Researcher: The target is a thiamine-binding protein domain-containing protein, possibly just one domain of it: MKASIALQVLPLVQGIDRIAVIDQVIAYLQTQEVTMVVTPFETVLEGEFDELMRILKEALEVAGQEADNVFANVKINVGEILSIDEKLEKYTETTH

The starting design is a 63-residue minibinder: SNYEERDEFYKMALIRSIYDLLYVIDPKLAEYYYPIMQKMTIDELVKFFLKVIDAYNEFIASQ

Predicted complex (target, then binder):
Amino acid sequence: MKASIALQVLPLVQGIDRIAVIDQVIAYLQTQEVTMVVTPFETVLEGEFDELMRILKEALEVAGQEADNVFANVKINVGEILSIDEKLEKYTETTH
Amino acid sequence: SNYEERDEFYKMALIRSIYDLLYVIDPKLAEYYYPIMQKMTIDELVKFFLKVIDAYNEFIASQ
């Protein structure tokens, strides 16, 4: 089943570089062979639903290795969905 | 973007996330704390977020 997810990771800890934790999560996601778009607020992934759920779990485990409390906002869209390129097609001519 | 700009996006994400939890508990609390959160540091917001998560979990358990 095709899916798209948006992941926003918020490490809720003191005394560590929170942005570095987020960058470790993004670096992990970049090792995965899935379509992704990194934005200032969230990372959007596209692929097979079961594969994306595994990747989501592992991404949060990466954050959890660095921070003992992690809050994550996740949006999930599954089934007969538009691809990332199709969702952005309307706006690609006007965003630059 | 530079490090200061990423801190600002992180702060905005914290405030929005805290606001959404407070809104579930009581919309009046969300409105009360919104301007206060704008003046908090990131460290203060993280501490506050942990308290709001606890309050949220207690509220949900009581429904």

How does it sit?

Modeller: The complexes are computed models, so every structure and binding outcome here is predicted rather than measured. The binder uses its first and third helices. Helix 1 reaches from the target's helical Ile19 and Asp23 to its strand residues Leu10, Phe71 and Asn73, also covering the Pro40 and Phe41 loop. Helix 3 lies against the target's Leu12 to Gln14 loop, Arg18 and Phe71. Each design is compared with the baseline, the best so far.

Researcher: In helix 3, Phe49 rests against the target's Leu12 and Phe71. What does Phe49His do?

Modeller: It is predicted to be harmless, but brings no gain and is not kept. Histidine touches both partners, though binder Ala13 loses target Leu10 and binder Leu50 loses target Asn69. Another compact, flat ring apparently serves.

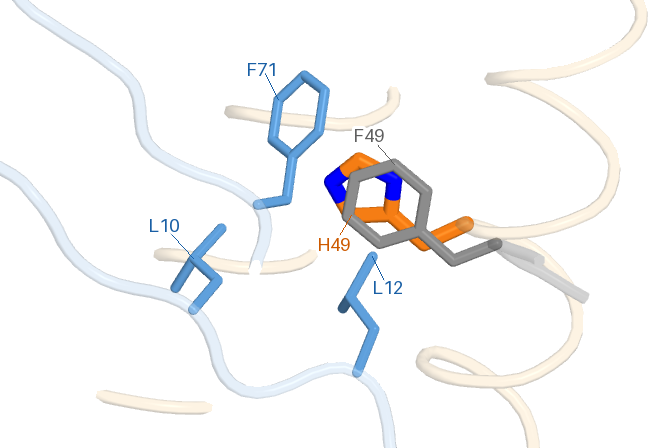
Phe49His is shown with the old side chain in gray, the new in orange, and target Leu10, Leu12 and Phe71 in blue. Throughout, dashed lines are the polar contacts of just the one model drawn; only those that persist from model to model count as bonds in the text.

Researcher: Its neighbour Leu50 touches target Leu12 and Asn69. How about Leu50Phe?

Modeller: That is a poorer predicted binder. No reliable bound arrangement emerges, so I can only infer that the ring is too bulky.

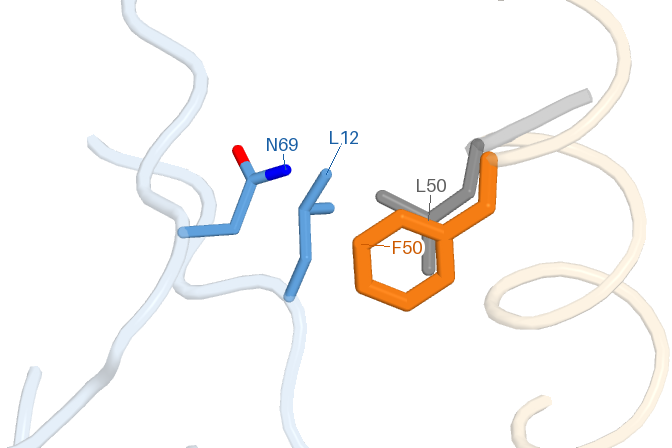
Leu50Phe is shown beside target Leu12 and Asn69.

Researcher: And Phe49Trp, back at the contact with target Leu12 and Phe71?

Modeller: It comes out far behind in the prediction, with no dependable placement. Since histidine is tolerated, the double ring probably exceeds the available space.

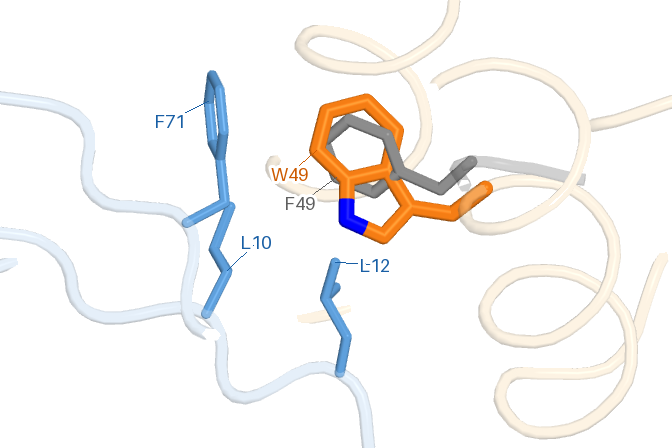
Phe49Trp is shown with target Leu10, Leu12 and Phe71.

Researcher: Ser17 in helix 1 hydrogen-bonds to target Asn73. What happens with Ser17Tyr?

Modeller: It is predicted to be very harmful, and the binder's position becomes uncertain. Tyrosine carries its hydroxyl much farther out, likely losing the bond and crowding the target's strands.

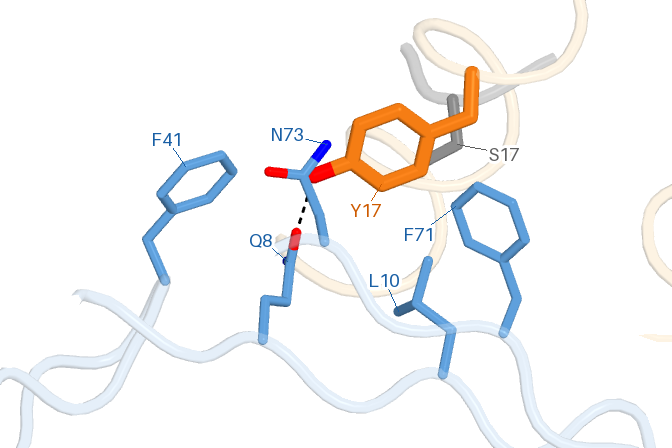
Ser17Tyr is shown near target Gln8, Phe71 and Asn73.

Researcher: Val46 in helix 3 nestles against target Leu12, Val13 and Arg18. What about Val46Gln?

Modeller: The design falls behind in the prediction and has no convincing docked position. A longer, polar side chain plausibly fits badly where a compact hydrophobic one sits.

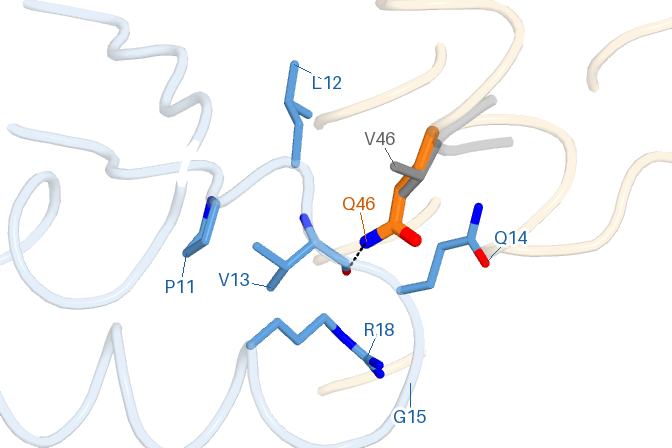
Val46Gln is shown with target Leu12, Val13 and Arg18.

Researcher: Ile42, also in helix 3, only grazes target Arg18. How does Ile42Thr fare?

Modeller: It gives a better predicted binder and becomes the baseline. Threonine also just brushes that arginine, so the contacts don't explain the gain. A smaller, polar residue may suit the edge of the interface.

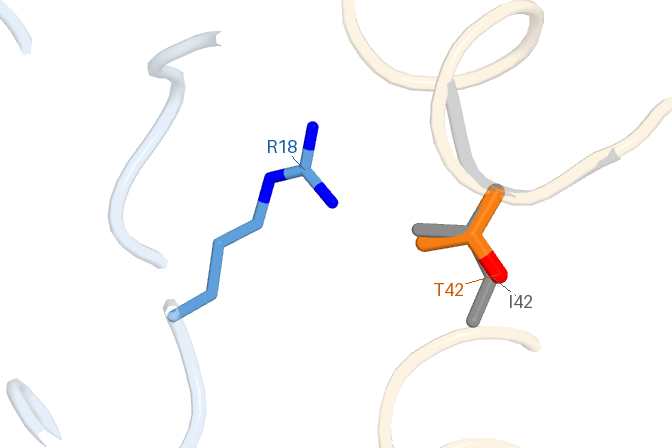
Ile42Thr is shown beside target Arg18.

Researcher: Arg6 in helix 1 lies against target Ile19 and forms a salt bridge with target Asp23. What of Arg6Ile?

Modeller: It is predicted to be harmful. Isoleucine keeps the Ile19 contact but cannot pair with Asp23. That loss probably outweighs a new contact between binder Ser17 and target Phe71.

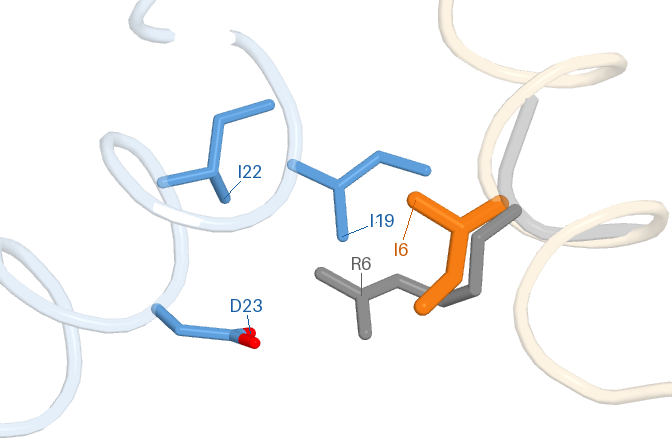
Arg6Ile is shown with target Ile19, Ile22 and Asp23.

Researcher: What does Leu50Ile do where leucine meets target Leu12 and Asn69?

Modeller: It comes out about level in the prediction, so the baseline stands. Isoleucine holds Leu12 and gives up Asn69, suggesting that the latter contact is dispensable.

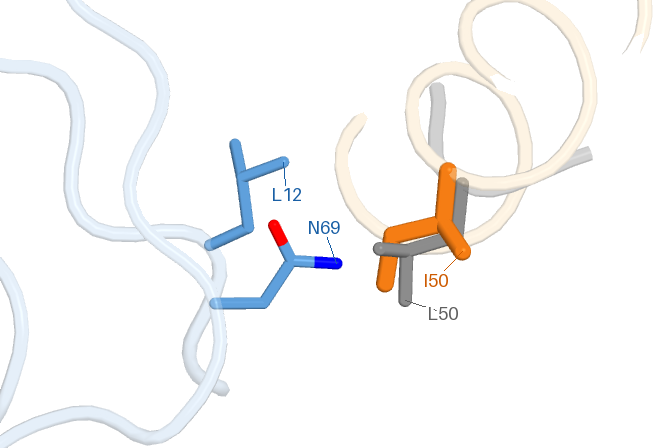
Leu50Ile is shown beside target Leu12 and Asn69.

Researcher: Tyr10 in helix 1 touches the target's Leu10, Pro11, Arg18 and Ile22, and hydrogen-bonds to the Pro11 backbone. How about Tyr10Lys?

Modeller: That makes a far poorer predicted binder, with no trustworthy placement. A flexible, charged chain presumably cannot replace the ring's packing, and target Arg18 may repel it.

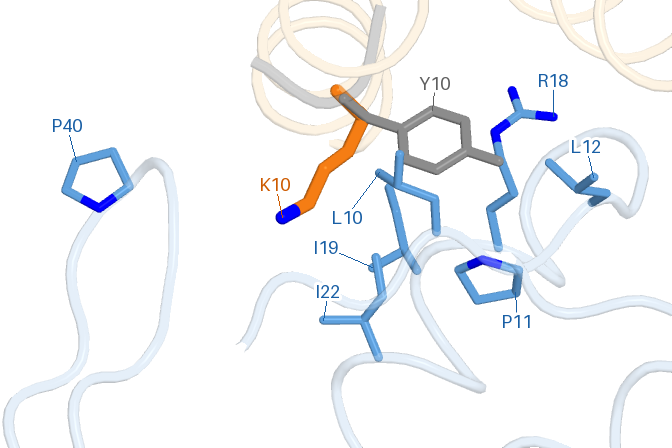
Tyr10Lys is shown among target Leu10, Pro11, Arg18 and Ile22.

Researcher: And Tyr10Trp, in that same cluster?

Modeller: It too lands far behind in the prediction. Tryptophan touches target Leu10 and Ile22 but loses Pro11, Arg18 and the backbone hydrogen bond. The site seems to need tyrosine's particular shape and hydroxyl.

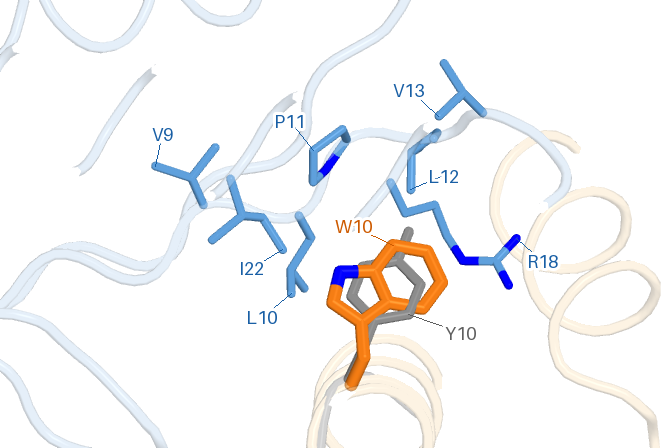
Tyr10Trp is shown among target Leu10, Pro11, Arg18 and Ile22.

Researcher: Lys47 in helix 3 leans on target Gln14. What follows from Lys47Glu?

Modeller: It is predicted to be helpful and joins Ile42Thr in the baseline. Glutamate hydrogen-bonds to Gln14, and binder Ser17 gains contact with target Phe71. A carboxylate can accept a bond from the glutamine amide, and may also suit a surface bearing the target's positive Arg18.

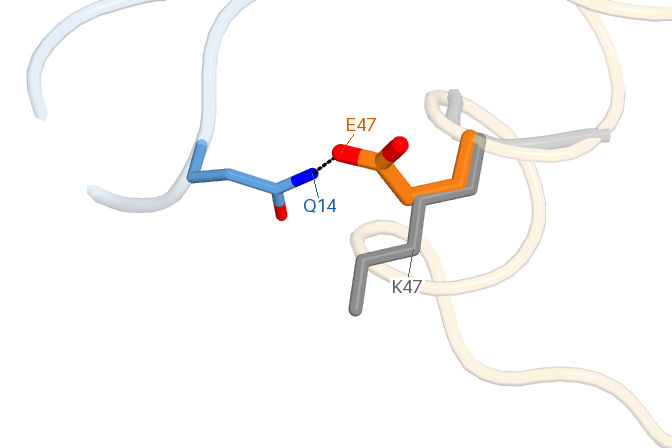
Lys47Glu is shown beside target Gln14.

Researcher: In helix 1, Phe9 covers target Pro40 and Phe41, and binder Met12 also meets Phe41. What about Phe9Arg/Met12Gln?

Modeller: The pair comes out behind in the prediction. Arg9 retains only Pro40, Gln12 has no stable partner, and binder Ser17 loses target Phe71. Uncovering the hydrophobic Phe41 is a likely cost, though the two substitutions' effects cannot be separated.

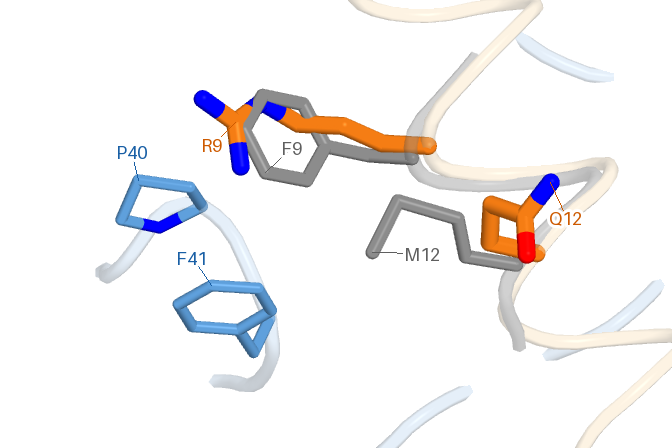
Phe9Arg/Met12Gln is shown with target Pro40 and Phe41.

Researcher: Leu21 in helix 1 touches target Phe71. Asp43 in helix 3 lies against target Gln14, bonds to it through its own backbone, hydrogen-bonds to the target's Gly15 backbone and pairs with its Arg18. How does Leu21Phe/Asp43Tyr do?

Modeller: It is a much poorer predicted binder. Phe21 keeps Phe71 and Tyr43 keeps Gln14, but the Gly15 bond and salt bridge go. Binder Val46 gains target Gln14, while binder Tyr3, Asp7 and Ser17 lose target Ile16, Arg18 and Phe71, respectively. Losing both acidic partners of Arg18 may matter, though Leu21Phe could contribute.

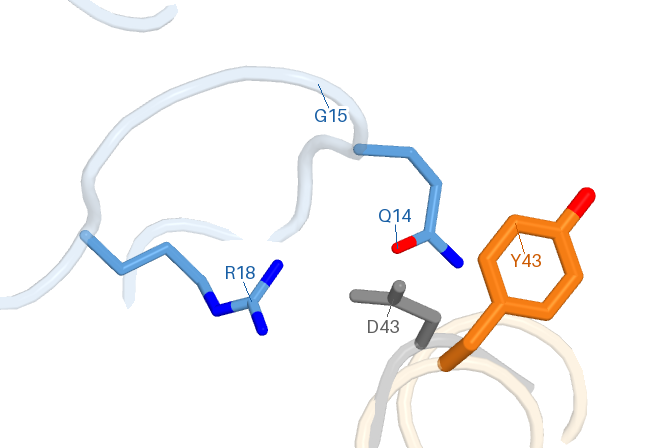
Asp43Tyr is shown with target Gln14, Gly15 and Arg18.

Researcher: Arg6Leu/Asp43Asn changes the binder residues paired with target Asp23 and Arg18. What is the result?

Modeller: Together they are predicted to be very harmful. Leu6 still touches target Ile19, while Asn43 keeps the target's Gln14 and Gly15 and hydrogen-bonds to Arg18. Most contacts survive but both salt bridges vanish, which points to charge pairing without showing which pair matters more.

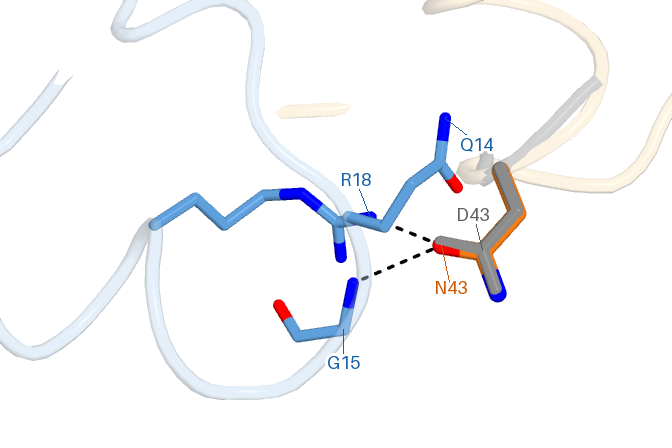
Asp43Asn is shown with target Gln14, Gly15 and Arg18.

Researcher: In the current baseline, binder Thr42 rests against target Arg18. What about Thr42Glu?

Modeller: It trails the baseline in the prediction. Glu42 forms a salt bridge with Arg18, but binder Asp7 loses its own. Binder Tyr3 also loses target Ile16, and binder Glu47 its bond to target Gln14. The new acid may compete for an arginine that already has partners.

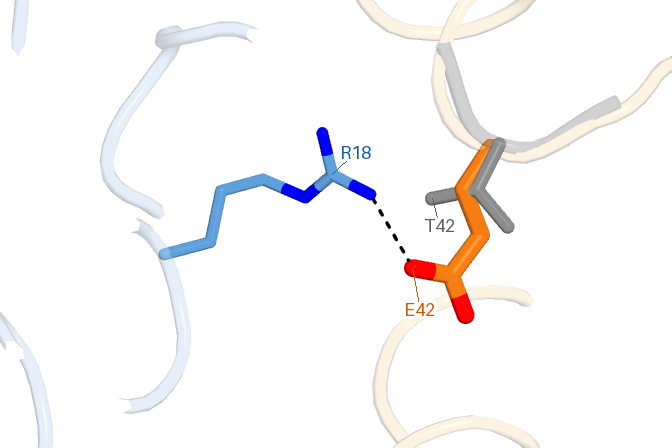
Thr42Glu is shown beside target Arg18.

Researcher: And Phe49Tyr/Leu50Lys, where the old residues cover target Leu12, Phe71 and Asn69?

Modeller: That design is a far poorer predicted binder. Tyr49 keeps Leu12 and Phe71, and Lys50 touches Leu12 and bonds to its backbone. However, binder Ala13 and Ser17 lose target Leu10 and Phe71, and binder Asp43 loses its backbone bond to target Gln14. Polar groups on this hydrophobic patch may shift the binder, but neither substitution is isolated.

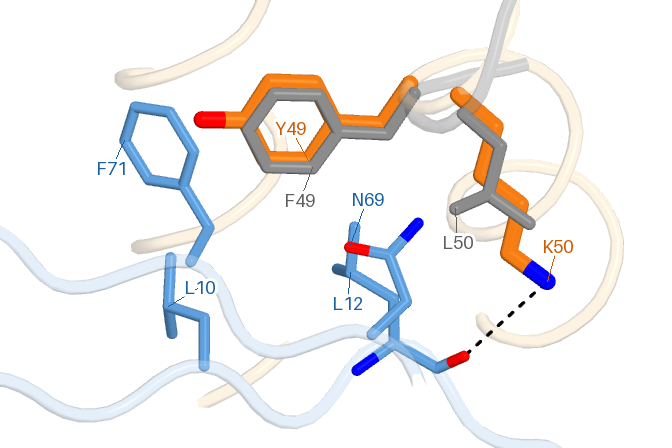
Phe49Tyr/Leu50Lys is shown with target Leu10, Leu12, Asn69 and Phe71.

Researcher: Ala13 in helix 1 sits on target Leu10. What does Ala13Val do?

Modeller: It is predicted to be harmful. Valine reaches target Gln8 and Phe41 as well as Leu10, and binder Tyr10 gains packing against target Pro11. Those added contacts don't explain the decline; perhaps the branched side chain strains the helix or a close fit.

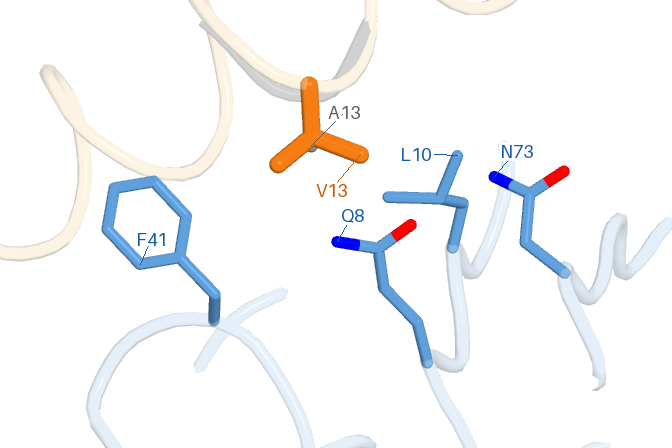
Ala13Val is shown among target Gln8, Leu10 and Phe41.

Researcher: How about Arg6Thr/Leu21Val, where the arginine engages target Ile19 and Asp23, and the leucine target Phe71?

Modeller: It comes out behind in the prediction. Val21 still meets Phe71, but Thr6 makes no lasting contact. The lost salt bridge fits the other Arg6 replacements, although Leu21Val may share the cost.

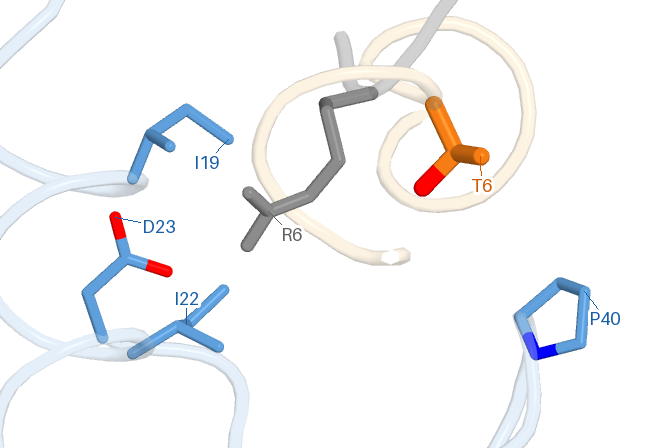
Arg6Thr is shown with target Ile19, Ile22 and Asp23.

Researcher: Leu14 in helix 1 only skims target Leu10 and Leu12, while binder Leu50 meets target Leu12 and Asn69. What about Leu14Ala/Leu50Ile?

Modeller: This design comes out ahead in the prediction, and both substitutions are kept. Ala14 just brushes Leu10 and Ile50 holds Leu12. Binder Phe49 gains target Leu10, while binder Glu47 loses its bond to target Gln14. Leu50Ile alone is neutral on an earlier baseline, so Leu14Ala or the combination probably helps, perhaps by making room for Phe49.

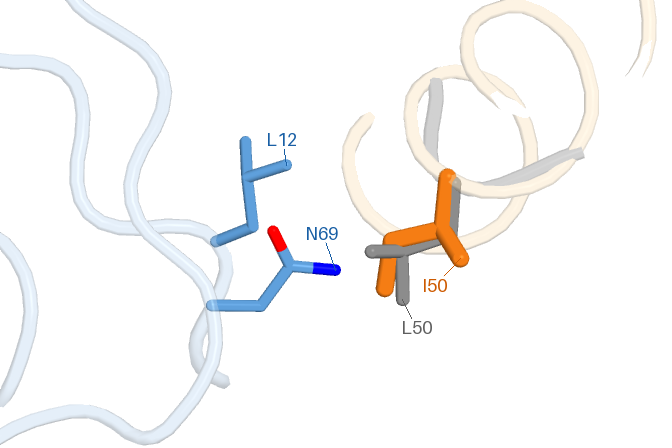
Leu50Ile is shown with target Leu12 and Asn69.

Researcher: Which design is best overall?

Modeller: The one carrying Leu14Ala/Ile42Thr/Lys47Glu/Leu50Ile. It is a far better predicted binder than the start, with a confidently modelled interface: SNYEERDEFYKMAAIRSIYDLLYVIDPKLAEYYYPIMQKMTTDELVEFFIKVIDAYNEFIASQ

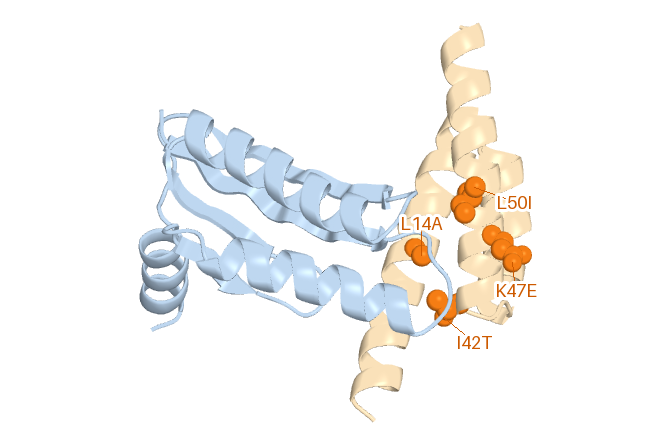
The whole final complex is shown with the target in pale blue, the binder in pale orange, and side chains that differ from the start as orange spheres.

Researcher: What does this target want from a binder?

Modeller: The predictions favor closely fitted hydrophobic packing on the target's Leu10, Leu12 and Phe71. On the binder, that means valine at 46, phenylalanine or histidine at 49, and leucine or isoleucine at 50. Tyr10 supplies both a ring and a bond to the target's Pro11 backbone. Small residues are preferred at binder positions 13 and 17, and possibly 14, while Phe9 and Met12 together cover target Phe41.

Around that core, they favor charge pairs: binder Arg6 with target Asp23, and binder Asp7 and Asp43 with target Arg18, alongside threonine at 42 and glutamate at 47. They disfavor extra bulk in the core, glutamine at 46, replacing Tyr10, removing the salt bridges, and adding another acid at 42.